# Design review of a minibinder against HolC

The target was HolC from Aquaspirillaceae.

Target sequence: MTRVDFYHHVADPLSFACKLTRTVIGKGERLTVLFADEAALGAFDTRLWSVPAQGFVPHVRLDDPLAAETPVLLATSLPEVPPTGVLLNLSLGEPAGFPAWPRILEIVGEDAGQLDRAREVARAYKRAGLDTVYHDMTGK

Starting binder: GVTLYELIVEFFGEYGEESYEVAKRLASAIDDEEEFLEKALKAMEGLFKEFIERNKKRGVSPELEELFIDFAKRQHYKYWKEQFKILKSQ

Folding the sequences together gives this model.
Amino acid sequence: MTRVDFYHHVADPLSFACKLTRTVIGKGERLTVLFADEAALGAFDTRLWSVPAQGFVPHVRLDDPLAAETPVLLATSLPEVPPTGVLLNLSLGEPAGFPAWPRILEIVGEDAGQLDRAREVARAYKRAGLDTVYHDMTGK
Amino acid sequence: GVTLYELIVEFFGEYGEESYEVAKRLASAIDDEEEFLEKALKAMEGLFKEFIERNKKRGVSPELEELFIDFAKRQHYKYWKEQFKILKSQ
């Protein structure tokens, strides 16, 4: 059964996403990060190289020849057969084929648009019967 | 035998601090980005090869070594490009 972790009230979603990526990899899990568009992917790619300054997380785009050998994968769309591991959904929408993932991570910023999109996605997860857990990141 | 995935995860888990310290040292002495990147890659090539040598008994073929070193260079080039911008802005 897919588990969904919602991290909400996140003041700086981009920096939090980078820290969460490091946490997932540190536990020995593989991560795929899904973006709405190329601009969002590019911003995350750039930020991930530098947060934190010491040490970095190896990452490539999902279409890289070495994607199968890399712990963090970045994409704007998911293939028919998705990678194994955890999905971090930064696409601001419902991920195609989401029940196939054992675990999905969601980050919700503080602006009204993100809140509305998060509510829509959460409703889709609940209609599918997924186990959803919420983490209040206020003050973190 | 050892996989490329394992080598990548283990190297970047072990050598992240060295990668940053290389950037700090060279950025303090070099103002040109291309010169910085060239020298940073040269400074780390020895560590890439030492890491592979320590892992030879785990079944690292010449082909696997080439893939690892090429990947490590590509990743470090991008990392150091961003670090250089940050370090020069301080």

All structures and effects on binding below were computed predictions, not measurements.

## Helix 3 near target W49, helix 1 near target E69

The first mutant applied K73Y/E82N to the starting design, the initial baseline. In binder helix 3, K73 had no stable target contact, while E82 lay against target T46 and W49. With both replacements, engagement was predicted to be impaired, and neither was kept. N82 retained only W49 and Y73 made no lasting contact, so the shorter reach at position 82 was a plausible cause.

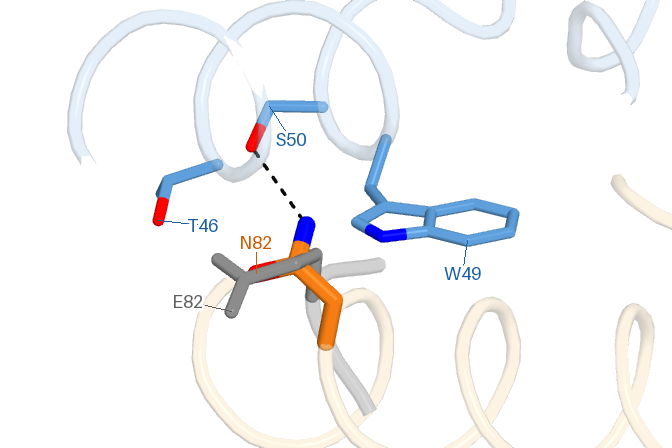
E82N beside target T46, W49 and S50, with the old side chain gray, the new one orange and target residues blue. These views use one predicted model apiece and draw its polar contacts as dashes; the text counts only contacts that most of the models share.

I8E/Q75L changed binder I8, which touched target P58 and E69, and Q75, which met target W49, F56 and P58 and hydrogen-bonded to the H59 backbone. This mutant was expected to bind far less tightly and was dropped. L75 kept only P58, and E8 merely grazed the target. Leucine's side chain cannot hydrogen-bond, and an acid near E69 may have added repulsion.

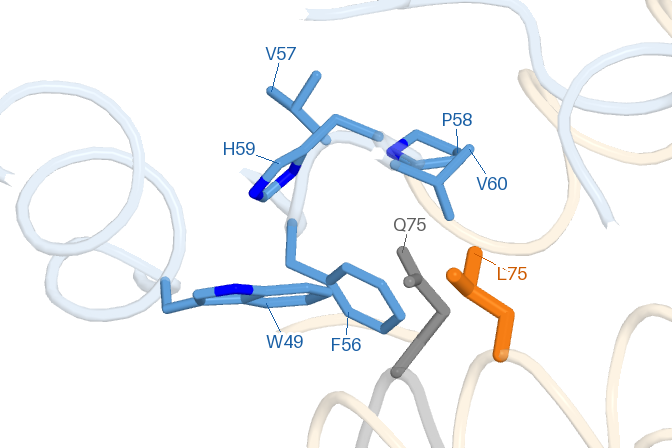
Q75L among target W49, F56, P58 and H59.

Y5A/Y79I replaced two binder tyrosines. Y5 contacted target R30, E69, T70 and P71, with a backbone hydrogen bond to E69; Y79 touched target W49 and F56 and bonded to the A53 backbone. For this pair, predicted binding got much worse, and the baseline stood. No reliable pose emerged, so the cost of removing either ring remained unknown.

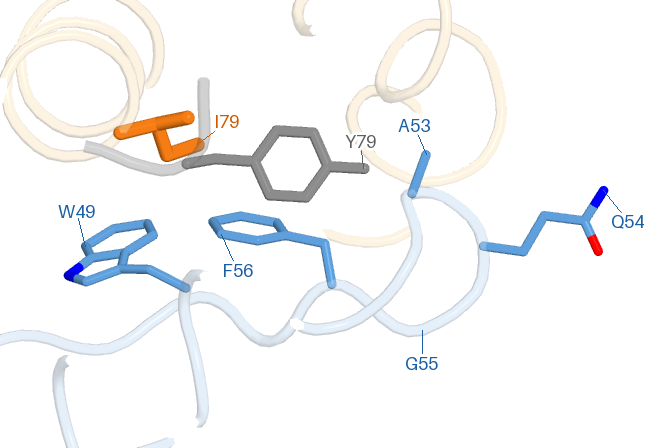
Y79I with target W49, A53 and F56.

Y5R/I86Y altered the same Y5 together with binder I86, which only brushed target S50. The replacements made modelled binding much weaker and were discarded. R5 still touched target E69 and hydrogen-bonded to the A68 backbone, but brought a positive charge close to target R30. Repulsion may have contributed, although Y86, with no consistent contact, could not be ruled out.

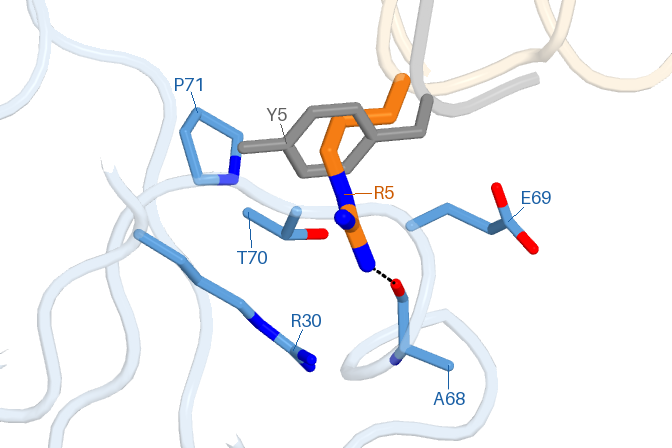
Y5R near target R30, A68 and E69.

## The target loop around F56 and P58

Y20Q/H76F changed binder Y20, which rested on target A53 and Q54, and H76, which touched target F56. Predicted affinity held about steady, and the baseline was retained. Q20 met target P52 and A53, while F76 kept F56. Binder Q75 lost F56 and E82 gained target S50, so the small exchanges may have balanced out.

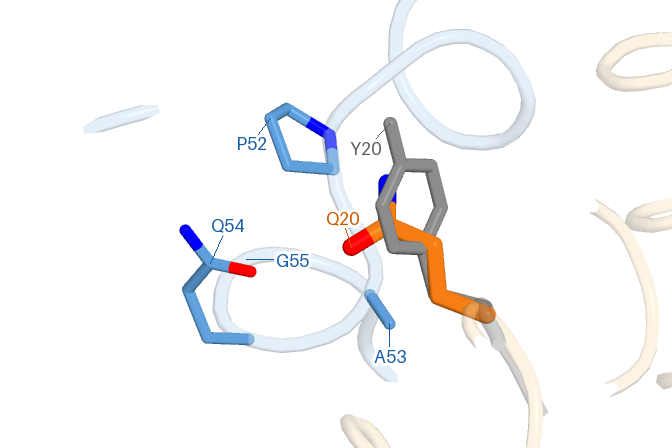
Y20Q beside target P52, A53 and Q54.

I8L/Q75V returned to two binder residues touching target P58, with Q75 also bonded to the H59 backbone. Once the binder took these on, its computed engagement was severely impaired, and both were set aside. The binder could not be placed with confidence, so valine's inability to make that bond was only a possible explanation.

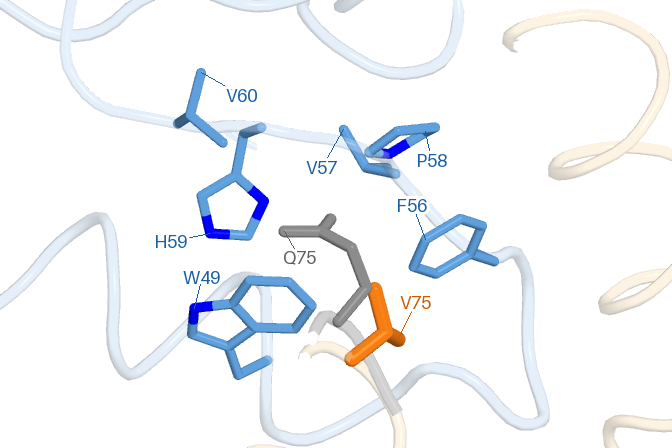
Q75V with target W49, F56, P58 and H59.

Q83N shortened a binder side chain that lightly touched target W49, S50 and A53. With this replacement alone, the binder was expected to bind far less tightly, so Q83 stayed. N83 settled against W49 and the pose shifted: binder Y79 bonded to the target H59 backbone, while Y5 lost its bond to target E69. Glutamine's extra length apparently helped position the binder.

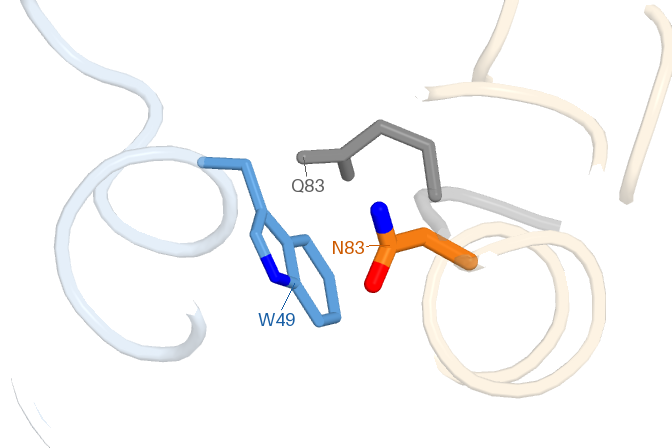
Q83N beside target W49, with the old binder laid onto the new pose.

L4N/Q75V replaced binder L4, which lay against target L66 and E69, along with the glutamine bonded to target H59. Here predicted binding got much worse, and the mutant was rejected. N4 hydrogen-bonded to E69, but binder Y5 lost its hold on target E69 and T70. V75 kept target W49 and P58 without F56 or the H59 bond, suggesting losses on both helices.

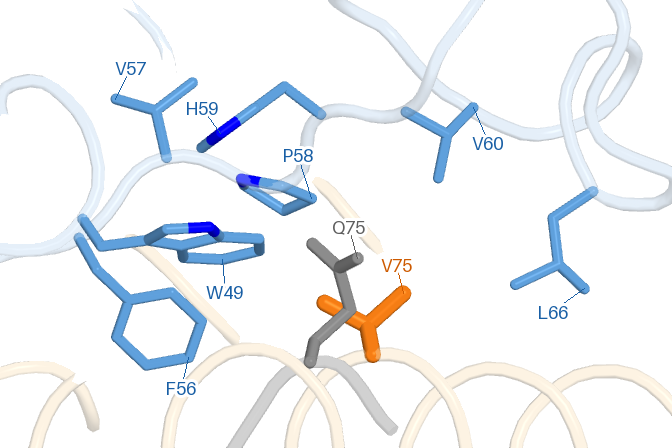
Q75V among target W49, P58, H59 and L66.

F12Y/Q75I changed two binder residues that both contacted target F56 and P58. The pair made computed binding weaker and was not adopted. Y12 preserved those contacts, whereas I75 touched target W49 and P58 but lacked the H59 bond. Binder Y5 exchanged its bond to target E69 for one to the E29 backbone, possibly reflecting a poorer fit.

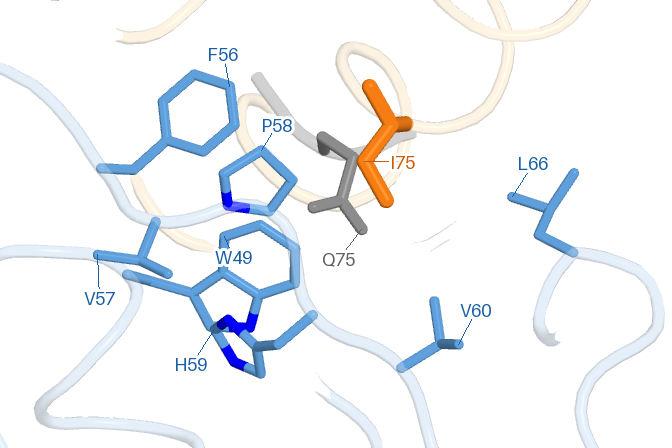
Q75I among target W49, F56, P58 and H59.

F12M/Y79V replaced two binder rings that met target F56, with F12 also reaching P58 and Y79 reaching W49 and A53. In a binder carrying both, affinity was predicted to fall sharply, so the rings stayed. No dependable binding geometry was found. Reduced aromatic packing was a reasonable guess, but no contacts were available to confirm it.

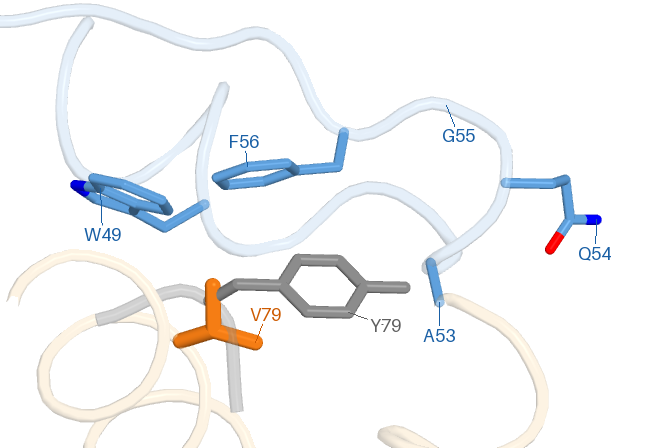
Y79V with target W49, A53 and F56.

E17L/Q75I combined a change at binder E17, which skimmed target G55, with another at the glutamine bonded to target H59. Modelled engagement was impaired, leaving the baseline unchanged. L17 made only glancing contacts with the loop. I75 touched target F56 and P58, but the H59 bond and binder Y5's bond to target E69 were again absent, which probably contributed.

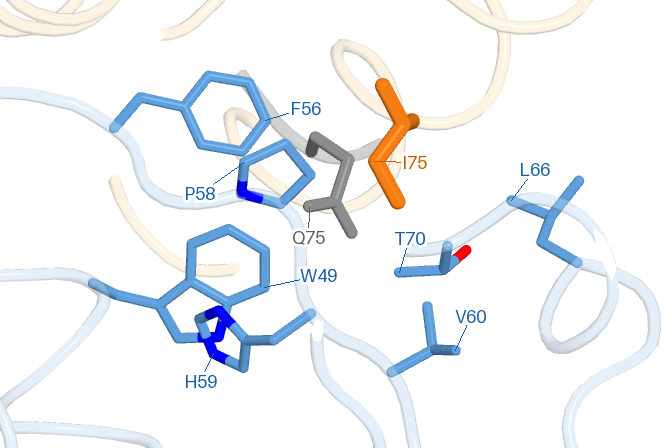
Q75I near target F56, P58, H59 and V60.

Q75H changed only the binder glutamine that lay among target W49, F56 and P58. The mutant was expected to bind much less tightly and was dropped. H75 touched target F56, P58 and H59 without the backbone bond, and binder Y5 lost target E69 and T70. Polarity alone seemed insufficient, perhaps because a rigid ring could not reproduce the amide's geometry.

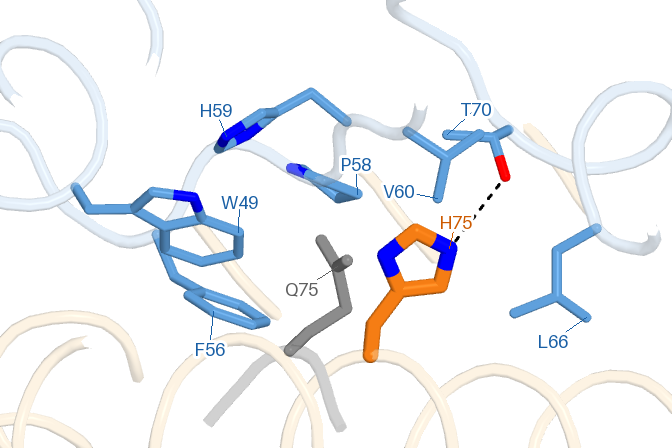
Q75H among target W49, F56, P58 and H59.

## The flanks at target W49 and E69

L67K/E82N changed binder L67, which had no regular target partner, and E82, which touched target T46 and W49. As for this mutant, predicted binding got worse, and it was not kept. K67 found no partner, while N82 again lost T46, consistent with a need for length at position 82.

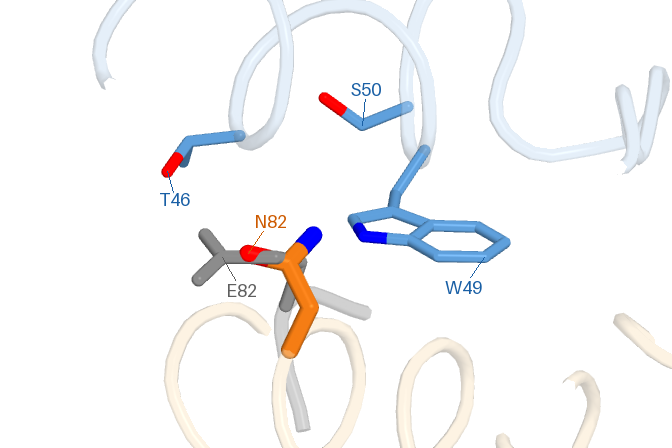
E82N beside target T46, W49 and S50.

K78V/Q83T replaced binder K78, which leaned on target W49, and Q83, which grazed W49, S50 and A53. Together they made computed binding much weaker and were discarded. V78 still met W49, but T83 had no sustained contact. Given Q83N, shortening position 83 was the likelier cause, though two β-branched residues could also have strained the helix.

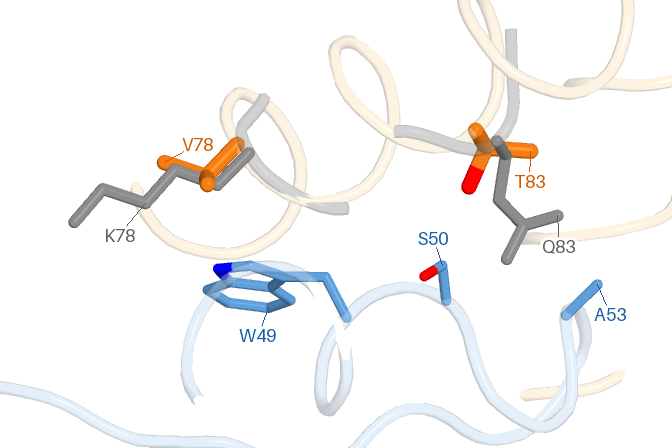
K78V/Q83T near target W49, S50 and A53.

I8A trimmed the binder side chain lying against target P58 and E69. With alanine there, affinity was predicted to fall steeply, so I8 remained. A8 made no stable contact, and binder Y5 traded its bond to target E69 for one to E29. Isoleucine's bulk probably both filled this space and helped seat helix 1.

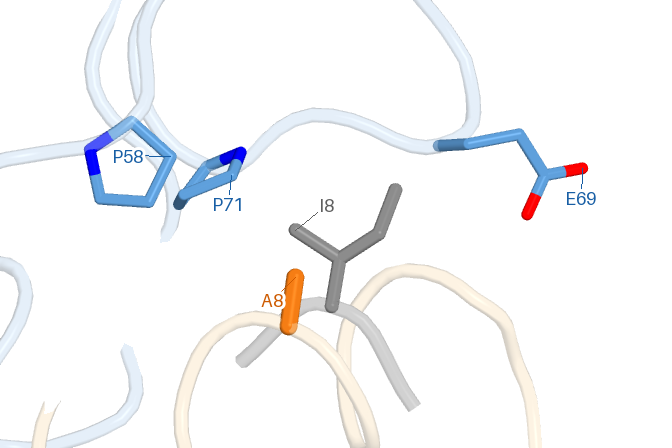
I8A facing target P58, E69 and P71.

L4F/Q75L altered binder L4, next to target L66 and E69, and Q75, the partner of the target H59 backbone. Engagement was predicted to be greatly impaired, and the baseline stood. F4 kept only E69, and binder Y5 moved toward target G28 and E29. L75 retained target W49, F56 and P58 but not the hydrogen bond, suggesting that packing alone was insufficient.

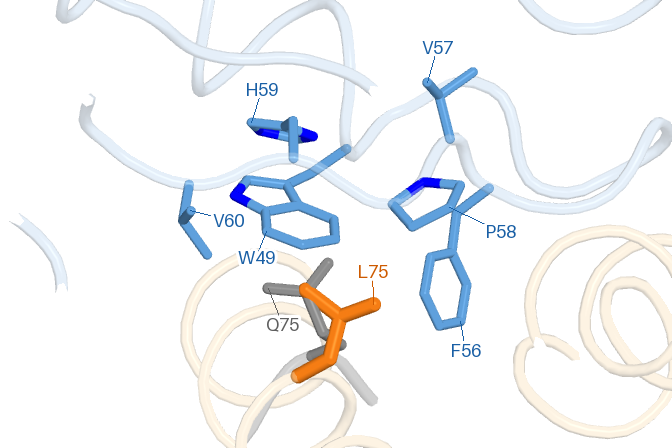
Q75L surrounded by target W49, F56, P58 and H59.

E82G removed the binder side chain that reached target T46 and W49. The mutant was expected to bind less tightly and was set aside. G82 held neither contact. Lost packing would fit the asparagine mutants too, and glycine may also have loosened the helix.

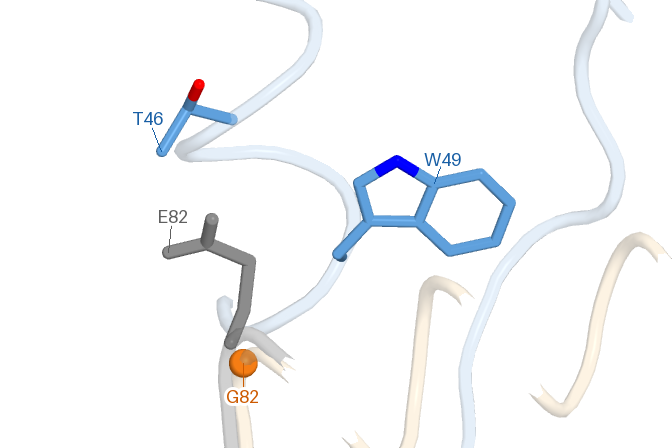
E82G beside target T46 and W49.

## Along binder helix 3

D70S replaced a binder aspartate with no persistent target contact. In this case, predicted binding got better, and the mutant became the baseline. S70 had no persistent contact either, so the contacts did not explain the gain.

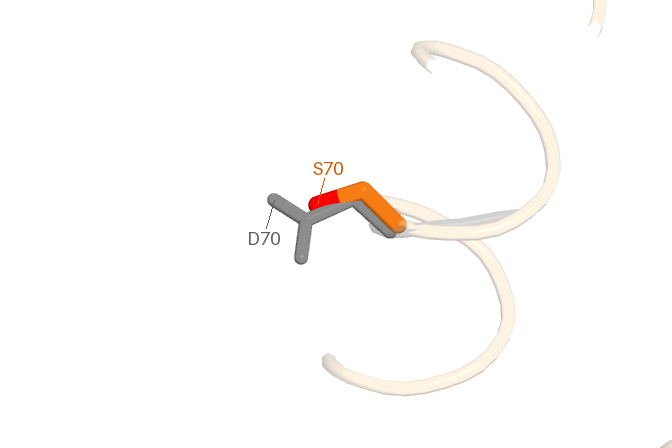
D70S, with no target residue close enough to be drawn.

K78P/I86V, built on the D70S baseline, changed binder K78, against target W49, and I86, at the fringe of target S50. The pair made modelled binding stronger and was carried forward. P78 and V86 kept those contacts, while binder Q83 now rested against S50. Proline usually disrupts helices, but here it may have adjusted helix 3 favorably; neither replacement was tested alone.

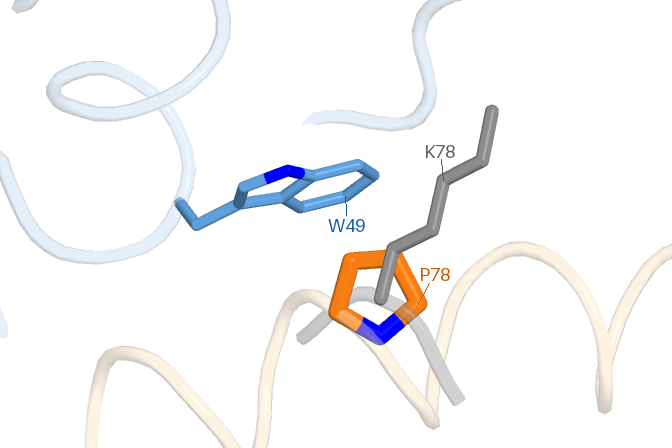
K78P against target W49.

## The whole interface

The best design overall carried D70S/K78P/I86V and had a confidently predicted interface.

Final binder: GVTLYELIVEFFGEYGEESYEVAKRLASAIDDEEEFLEKALKAMEGLFKEFIERNKKRGVSPELEELFISFAKRQHYPYWKEQFKVLKSQ

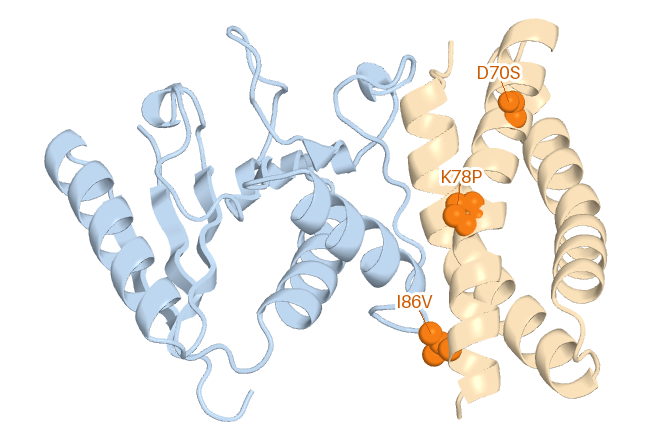
The final complex, with the target pale blue, the binder pale orange and side chains that differ from the start as orange spheres.

The predictions favored a binder that covered target W49, F56 and P58 while hydrogen-bonding to the nearby backbone. On binder helix 3, that meant glutamine at 75 for target H59, and glutamine at 83, which in the final model bonded to the target W49 and A53 backbones. Glutamate was preferred to shorter residues at 82. Binder F71 supplied hydrophobic packing and R74 a salt bridge to target D64, though neither was varied.

On helix 1, the predictions favored a bulky hydrophobic residue at 8. Aromatic rings at binder positions 5 and 12, like that at 79, also appeared useful, although the evidence came only from paired replacements. Positions 20 and 76 tolerated the changes tried, and serine at 70 and proline at 78 with valine at 86 were favored. The changes to avoid were hydrophobic residues or histidine at 75, shorter side chains at 8, 82 or 83 and, more tentatively, like charges beside target R30 or E69.